Engineer: The target is the damage-inducible protein DinB from Paenibacillaceae, or possibly one domain of it: MFTKVADFAAEWEQESAITVKLLEALTDEALNQRVAEGHWTLGEIAWHLVQSINYMSSMGLSFPAPQAEQPTSAAAIAAEYRAISREMLNAVMTQWDDASLLEVKEIAGGQWRNGDSLRLTITHQAHHRGQMTVLMRQAGMKEIPSIFG

The starting design is a 79-residue minibinder: MLSDAAIEAFVRKFEELPPEVREIVQRVLRESPGDPDETAFRANNEIRRNTPEKVTPAFSMIIFVYVVYERRKAREARQ

Co-folded model of the target and the binder:
Amino acid sequence: MFTKVADFAAEWEQESAITVKLLEALTDEALNQRVAEGHWTLGEIAWHLVQSINYMSSMGLSFPAPQAEQPTSAAAIAAEYRAISREMLNAVMTQWDDASLLEVKEIAGGQWRNGDSLRLTITHQAHHRGQMTVLMRQAGMKEIPSIFG
Amino acid sequence: MLSDAAIEAFVRKFEELPPEVREIVQRVLRESPGDPDETAFRANNEIRRNTPEKVTPAFSMIIFVYVVYERRKAREARQ
Repeated sequence: MFTKVADFAAEWEQESAITVKLLEALTDEALNQRVAEGHWTLGEIAWHLVQSINYMSSMGLSFPAPQAEQPTSAAAIAAEYRAISREMLNAVMTQWDDASLLEVKEIAGGQWRNGDSLRLTITHQAHHRGQMTVLMRQAGMKEIPSIFG
Repeated sequence: MLSDAAIEAFVRKFEELPPEVREIVQRVLRESPGDPDETAFRANNEIRRNTPEKVTPAFSMIIFVYVVYERRKAREARQ
């Protein structure tokens, strides 16, 4: 759980930069790589990373939603991610303080502290980044960005 | 982990959604073999395409938990 907005801001900058590196390495051809027959593609998972940041609006943050349709190019998906990752961070930094992170939100019968929701957002990004690196390899990509650079 | 009470609250919230939205979700559930994330992603995209003014972050969370609940229920019914 995050208890300080500054700690989230620092970690989100690093985590979102890792995600941006992966998205910017994608080719349009790689977007079509599937998990398995009948299952979603690398492009769909990449777009889900963008859309999933917008779920933070249900926690009481106000920031612009991403475009409705999944872009057809890898570059456009990366651009949407850059935009929404920045907008969400700005919303946290301007709309919440450290005390806000301890507030409990009732989300469909569940009790969620804002600091827990911020941690979940980072964990969820890392989960799908792991799926992306596997699919990028299966798509034949030879160089896949490391979390270390 | 969501409690039974939390799941019931999500189901009630789902039942309060517009009928058109509920129909899309239920159809995608029937047609998609994927995990809950994948199913909810497809449903949200269809809703965005057909009724973009009705899409909110709250809808996305409600839909996701409803999908998780229905997948679990179907799995338990087969055992």

Where does it sit?

Analyst: On a target surface comprising the His39 and Trp40 loop, helices bearing Glu44, Trp47, Tyr55 and several histidines, a loop around Glu69, and the stretch from Ile107 to Trp112. All structures and binding outcomes here are computed predictions, not measurements. Each round alters the template, the best binder so far.

Engineer: The first swaps are Asp37Glu and Phe41Tyr, in binder helix 3. Both old residues touch target Trp40, and Phe41 also meets Glu44, Trp47 and His48. Does the pair weaken the interaction?

Analyst: No, the predicted interaction tightens, and this becomes the template. Glu37 hydrogen-bonds to target His48, His124 and His128, probably thanks to its longer reach. Tyr41 keeps the packing and bonds to target Gln70. Either swap could be responsible.

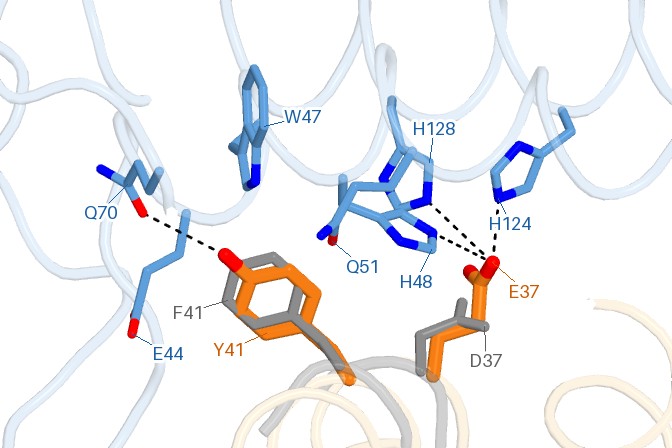
Asp37Glu and Phe41Tyr near target His48, Gln70, His124 and His128, with old side chains gray, new ones orange and target residues blue. Only one of the repeated predictions is pictured each time, with dashes for its possible hydrogen bonds; the text goes by what most predictions agree on, which may be fewer bonds.

Engineer: Would I regret ordering Arg42Met with Pro57Thr? Arg42 bonds to the target's Gly38 backbone, near the like-charged Arg34. Pro57, in helix 4, contacts target Ser58.

Analyst: Not really; predicted binding is about the same, so the template stays. Met42 rests on target Trp40 and Thr57 bonds to target Asn54, perhaps an even trade.

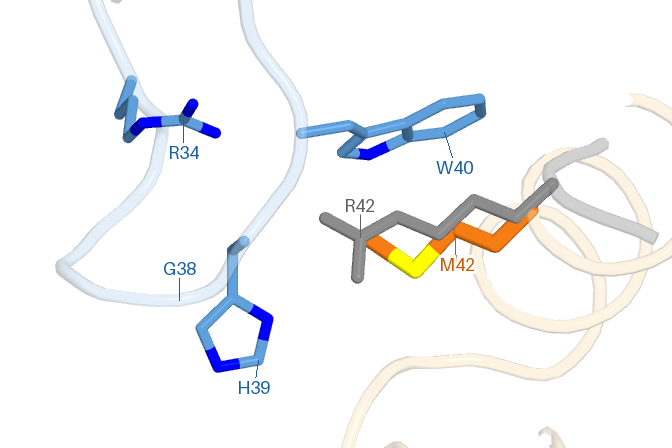
Arg42Met beside target Arg34, Gly38 and Trp40.

Engineer: Could Glu16Lys, Tyr41Phe and Ala58Leu weaken the interaction? Glu16 has no stable contact, Tyr41 bonds to target Gln70, and Ala58's backbone bonds to target Ser58.

Analyst: Unlikely; it should stay similar, and none is kept. Phe41 retains the packing without the hydrogen bond, Leu58 grazes target Ser58, and Lys16 finds no partner. The tyrosine hydroxyl seems dispensable.

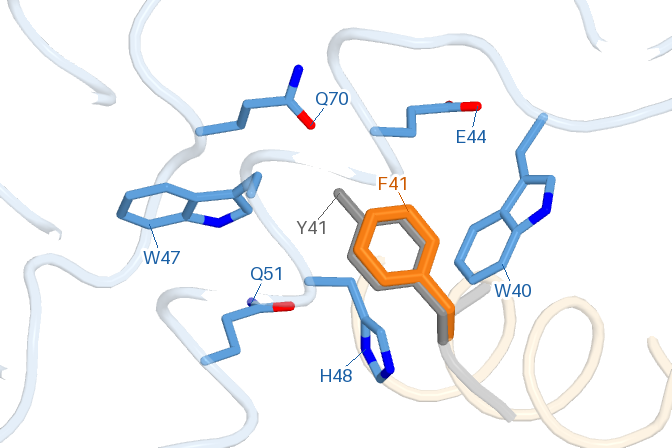
Tyr41Phe among target Trp40, Trp47, His48 and Gln70.

Engineer: Does Arg42Tyr, replacing that arginine near target Arg34 and Gly38, weaken the interaction?

Analyst: No, it tightens in the prediction, and the swap is kept. Tyr42 lies against target Trp40 and Glu44 and hydrogen-bonds to the latter. Methionine also removed the charge, with no gain in its paired round, so the ring and hydroxyl probably matter.

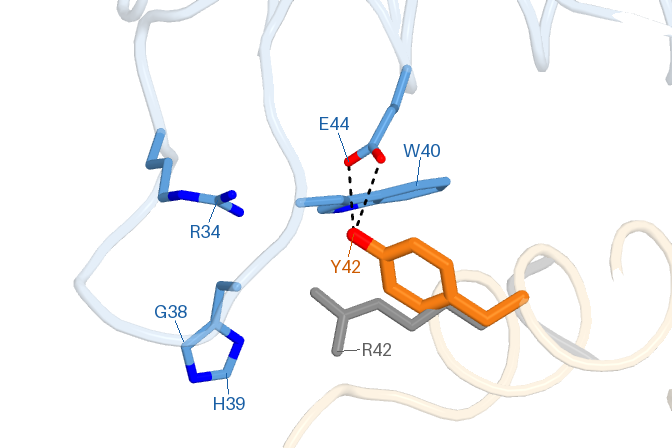
Arg42Tyr beside target Arg34, Trp40 and Glu44.

Engineer: Would I regret ordering Tyr41Phe, Ala58Leu and Ile63Val? Tyr41 still bonds to target Gln70, Ala58 brushes target Ser58 and Ile107, and Ile63 has no lasting contact.

Analyst: No, predicted binding improves, and all three join the template. Phe41 keeps its packing but loses that bond, Leu58 remains marginal, and Val63 has no partner. The contacts don't explain the gain.

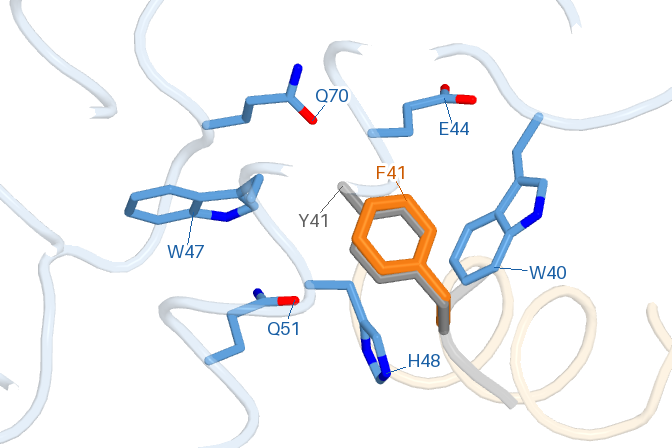
Tyr41Phe near target Glu44, Trp47 and Gln70.

Engineer: Could Leu2Arg, Glu37Met and Arg48Pro weaken the interaction? The old residues meet target Trp112, the three histidines and Ala68, respectively.

Analyst: Yes, it likely weakens greatly, with no reliable placement of the binder predicted. Methionine cannot replace glutamate's hydrogen bonds, and proline may disrupt helix 3, but the blame can't be divided.

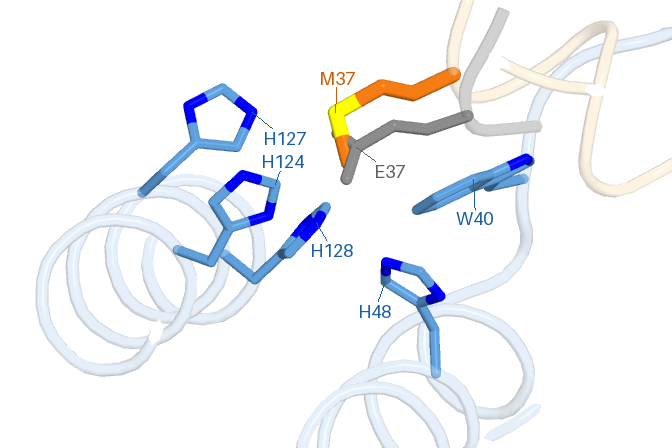
Glu37Met near target His48, His124 and His128.

Engineer: Do Phe41Trp and Tyr42Glu weaken the interaction? Both old rings lie against target Trp40 and Glu44.

Analyst: Yes, the modelled interaction weakens. Trp41 holds only target Trp40, and Glu42 has no stable contact. Tryptophan may be too bulky, and glutamate may be repelled by target Glu44.

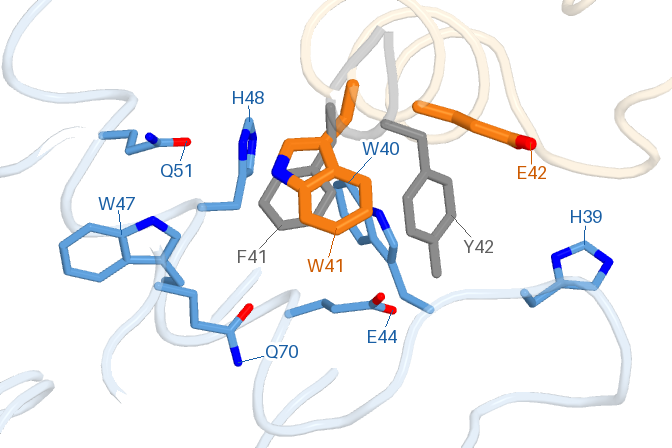
Phe41Trp and Tyr42Glu near target Trp40, Glu44 and Trp47.

Engineer: Would I regret ordering Pro33Thr with Arg49Trp? Pro33, in a loop, rests on target His39, while Arg49 grazes target Glu69.

Analyst: Probably; predicted binding gets much worse, and the complex is too uncertain to read contacts from. Lost loop rigidity or lost charge could contribute.

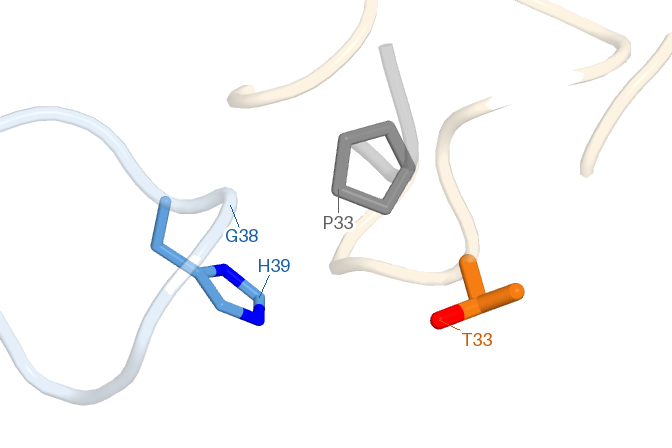
Pro33Thr beside target Gly38 and His39.

Engineer: Could Arg49Tyr alone, at that light contact with target Glu69, weaken the interaction?

Analyst: Yes, it is expected to. Tyr49 also just brushes Glu69, so contacts explain little, though a positive charge may suit that acidic neighbor.

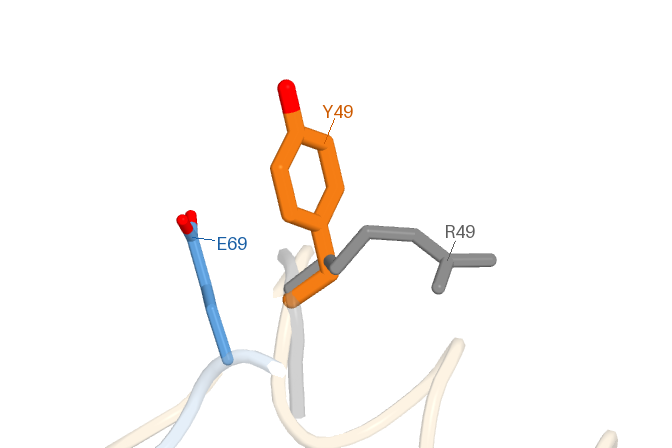
Arg49Tyr beside target Glu69.

Engineer: Do Phe10Met and Tyr42Glu weaken the interaction? Phe10, in helix 1, touches target Ala108, and Tyr42 meets target Trp40 and Glu44.

Analyst: Yes, predicted binding weakens. Met10 keeps its contact, while Glu42 disengages. Both rounds containing Tyr42Glu suffer, which casts suspicion on it without isolating it.

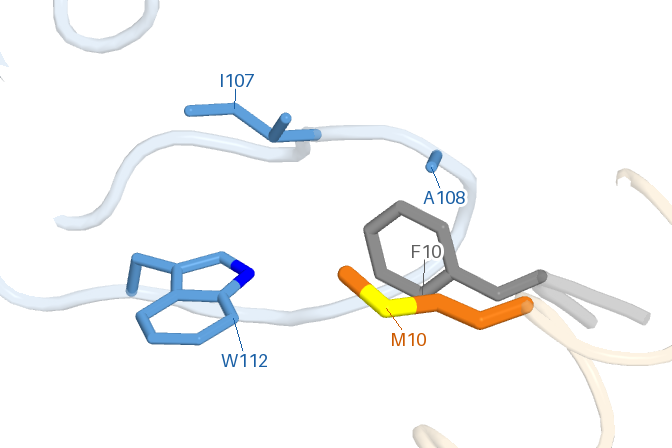
Phe10Met near target Ile107, Ala108 and Trp112.

Engineer: Would I regret ordering Glu38Leu with Arg49Asn? Glu38 nestles against target His39 and Trp40, hydrogen-bonding to the histidine and the tryptophan's backbone. Arg49 skims target Glu69.

Analyst: Probably; predicted binding falls sharply, with no dependable bound arrangement. Leucine's side chain cannot make those bonds, though losing the arginine may also hurt.

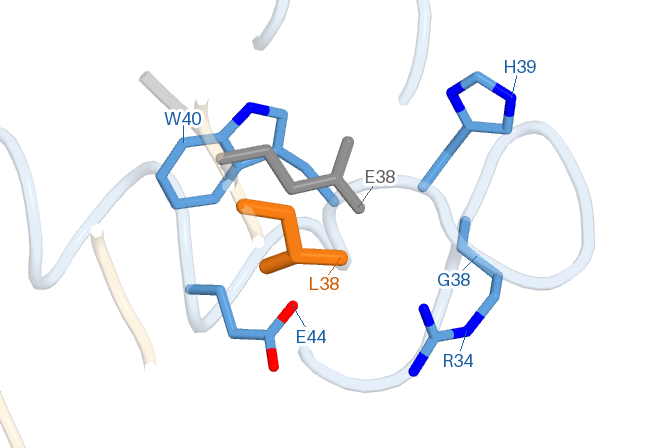
Glu38Leu beside target His39 and Trp40.

Engineer: Could Ile47Val in helix 3 and Pro52Lys in the following loop weaken the interaction? Neither old residue steadily touches the target.

Analyst: Unlikely; it should strengthen greatly, and both enter the template. Neither new residue makes a steady contact, but binder Arg48 and Arg49 now form salt bridges with target Glu69. The swaps may reposition the helix end.

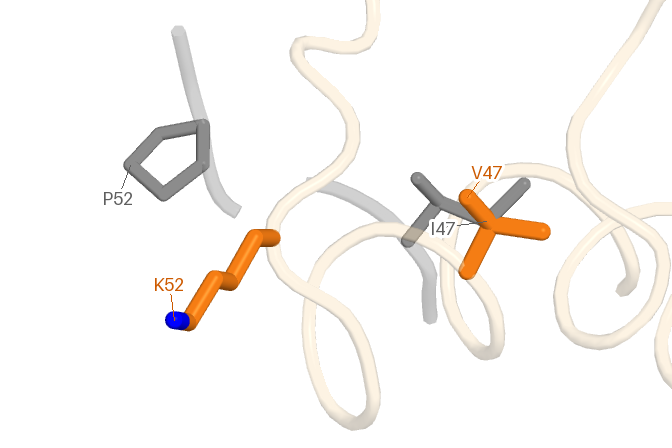
Ile47Val and Pro52Lys, with no target residue close enough to draw.

Engineer: Do Phe10Ser and Met61Ser weaken the interaction? Phe10 rests on target Ala108 and Trp112, and Met61 on target Tyr55 and Trp112.

Analyst: No, the predicted interaction is essentially unaffected, and the template stays. Both serines only skim the target around Ala108, suggesting that this hydrophobic packing is dispensable.

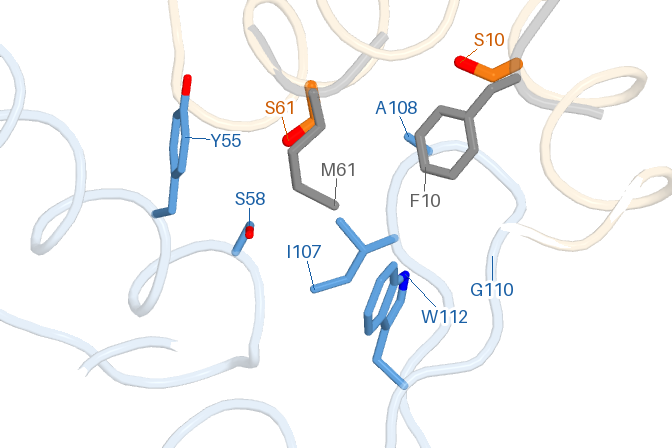
Phe10Ser and Met61Ser near target Tyr55, Ala108 and Trp112.

Engineer: Would I regret ordering Glu38Gln with Arg48Ala? Glu38 holds target His39 and Trp40, while Arg48 meets target Ala68 and Glu69.

Analyst: Probably; computed binding gets far worse. Gln38 keeps the packing and backbone bond but loses the hydrogen bond to target His39. Ala48 disengages, and both salt bridges disappear. Either loss could matter.

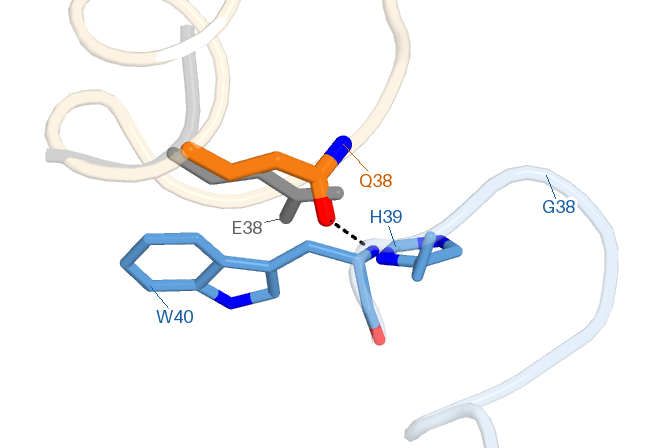
Glu38Gln beside target His39 and Trp40.

Engineer: Could Glu38Gln with Pro57Val and Met61Leu weaken the interaction? Glu38 has those same partners, Pro57 touches target Asn54 and Tyr55, and Met61 touches target Tyr55 and Trp112.

Analyst: Yes, a large weakening is predicted. Gln38 again lacks the bond to target His39, Val57 adds target Ser58, Leu61 makes only glancing contacts, and binder Arg48 loses its salt bridge. The charge at position 38 is a plausible common factor.

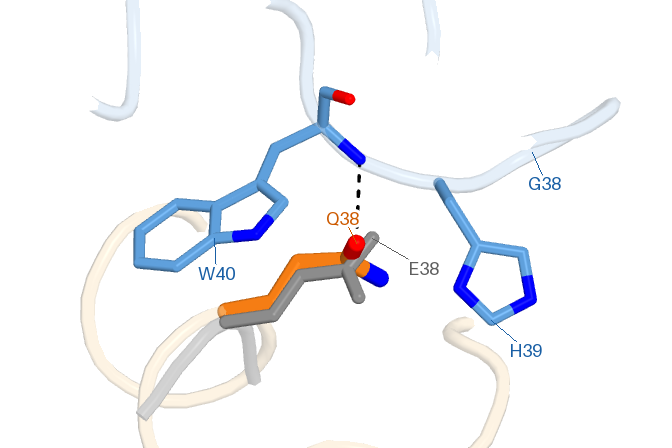
Glu38Gln near target Gly38, His39 and Trp40.

Engineer: Do Lys13Leu and Ser60Asp weaken the interaction? Lys13 grazes target Ala108, and Ser60 sits against target Tyr55.

Analyst: Yes, the modelled interaction weakens. Leu13 remains marginal and Asp60 gains a hydrogen bond to target Tyr55, but binder Arg48 loses its salt bridge and Phe10 leaves target Trp112. Those losses may outweigh the new bond.

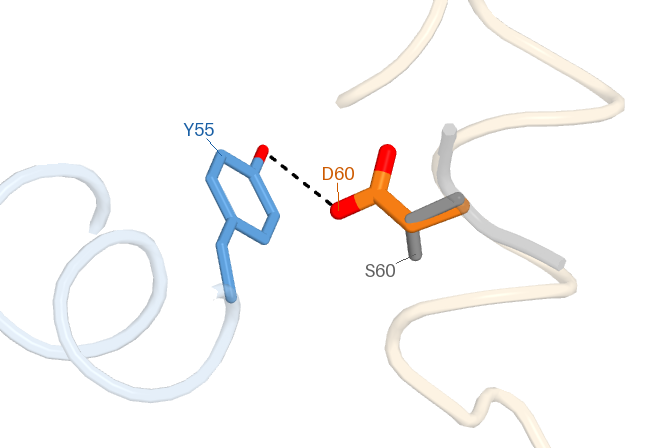
Ser60Asp beside target Tyr55.

Engineer: Would I regret ordering Ala9Gly with Val67Ala? Ala9 brushes target Ala108 and Gly109, while Val67 has no stable contact.

Analyst: No, predicted binding improves, and both are kept. Gly9 grazes target Ala108, Ala67 has no partner, and binder Phe10 gains target Ile107. Smaller residues may let the helices settle differently, but the cause is unclear.

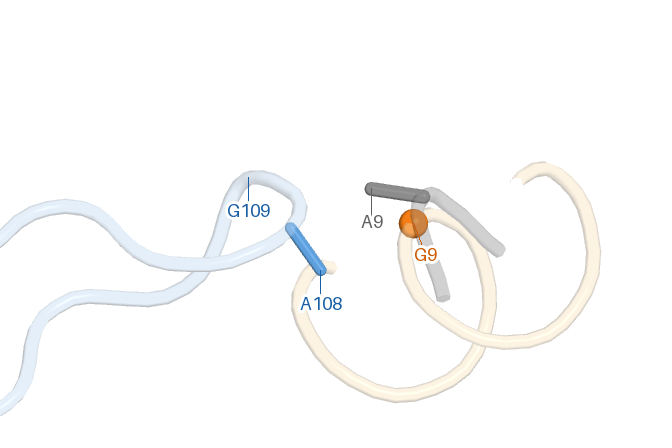
Ala9Gly beside target Ala108 and Gly109.

Engineer: Could Glu38Ser alone, at the contact with target His39 and Trp40, weaken the interaction?

Analyst: Yes, it is expected to. Ser38 touches target Trp40 but makes neither hydrogen bond, probably being too short.

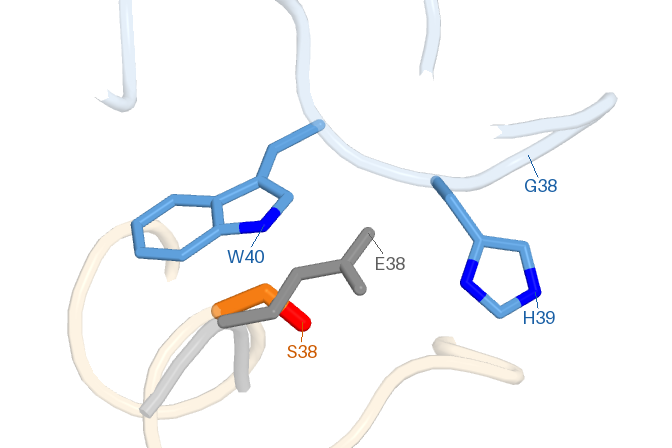
Glu38Ser beside target His39 and Trp40.

Engineer: Does Glu38Tyr, replacing the same hydrogen-bonded glutamate, weaken the interaction?

Analyst: Yes, predicted binding drops steeply. Tyr38 spreads over target Gly38, His39 and Trp40 and bonds to Glu44, but glutamate's hydrogen bonds vanish and binder Tyr42 loses its contacts. The two rings probably compete for one surface.

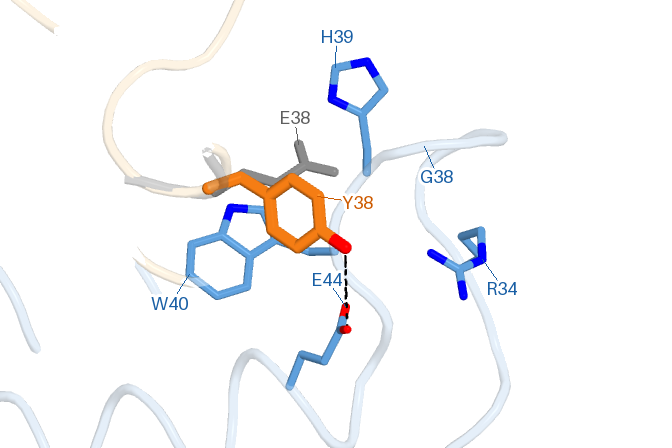
Glu38Tyr near target His39, Trp40 and Glu44.

Engineer: Which design is best overall?

Analyst: The one carrying Ala9Gly, Asp37Glu, Arg42Tyr, Ile47Val, Pro52Lys, Ala58Leu, Ile63Val and Val67Ala. Its interface is confidently modelled, and its predicted binding is far better than the starting design's.

Its sequence is: MLSDAAIEGFVRKFEELPPEVREIVQRVLRESPGDPEETAFYANNEVRRNTKEKVTPLFSMIVFVYAVYERRKAREARQ

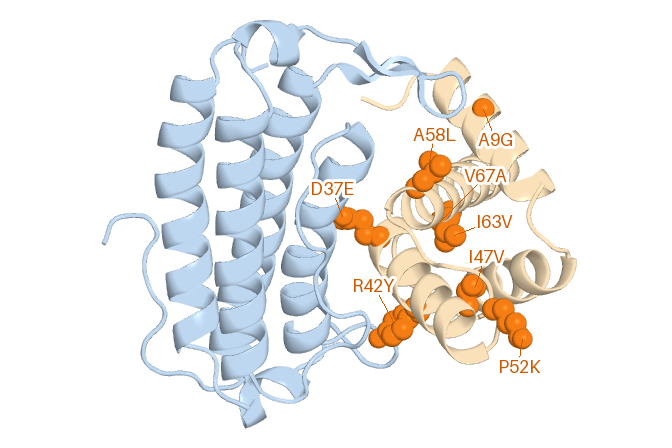
The final complex, with the target pale blue, the binder pale orange and side chains that differ from the start as orange spheres.

Engineer: So what does this target want from a binder?

Analyst: The predictions favor an interface carried by binder helix 3. The firmest evidence is for Glu38, bonding to target His39 and the Trp40 backbone, and for Tyr42, against target Trp40 and Glu44. They also favor Glu37 reaching the target's histidines, phenylalanine or tyrosine at 41, and arginines at 48 and 49 facing target Glu69, though most of that evidence comes from combined swaps. Binder positions 10 and 61 tolerate serine, and positions without direct contact, such as 47 and 52 together, can help.

The predictions argue against replacing binder Glu38 or Arg49 and, less certainly, against tryptophan at 41, glutamate at 42, or any new contact that displaces the established hydrogen bonds and salt bridges.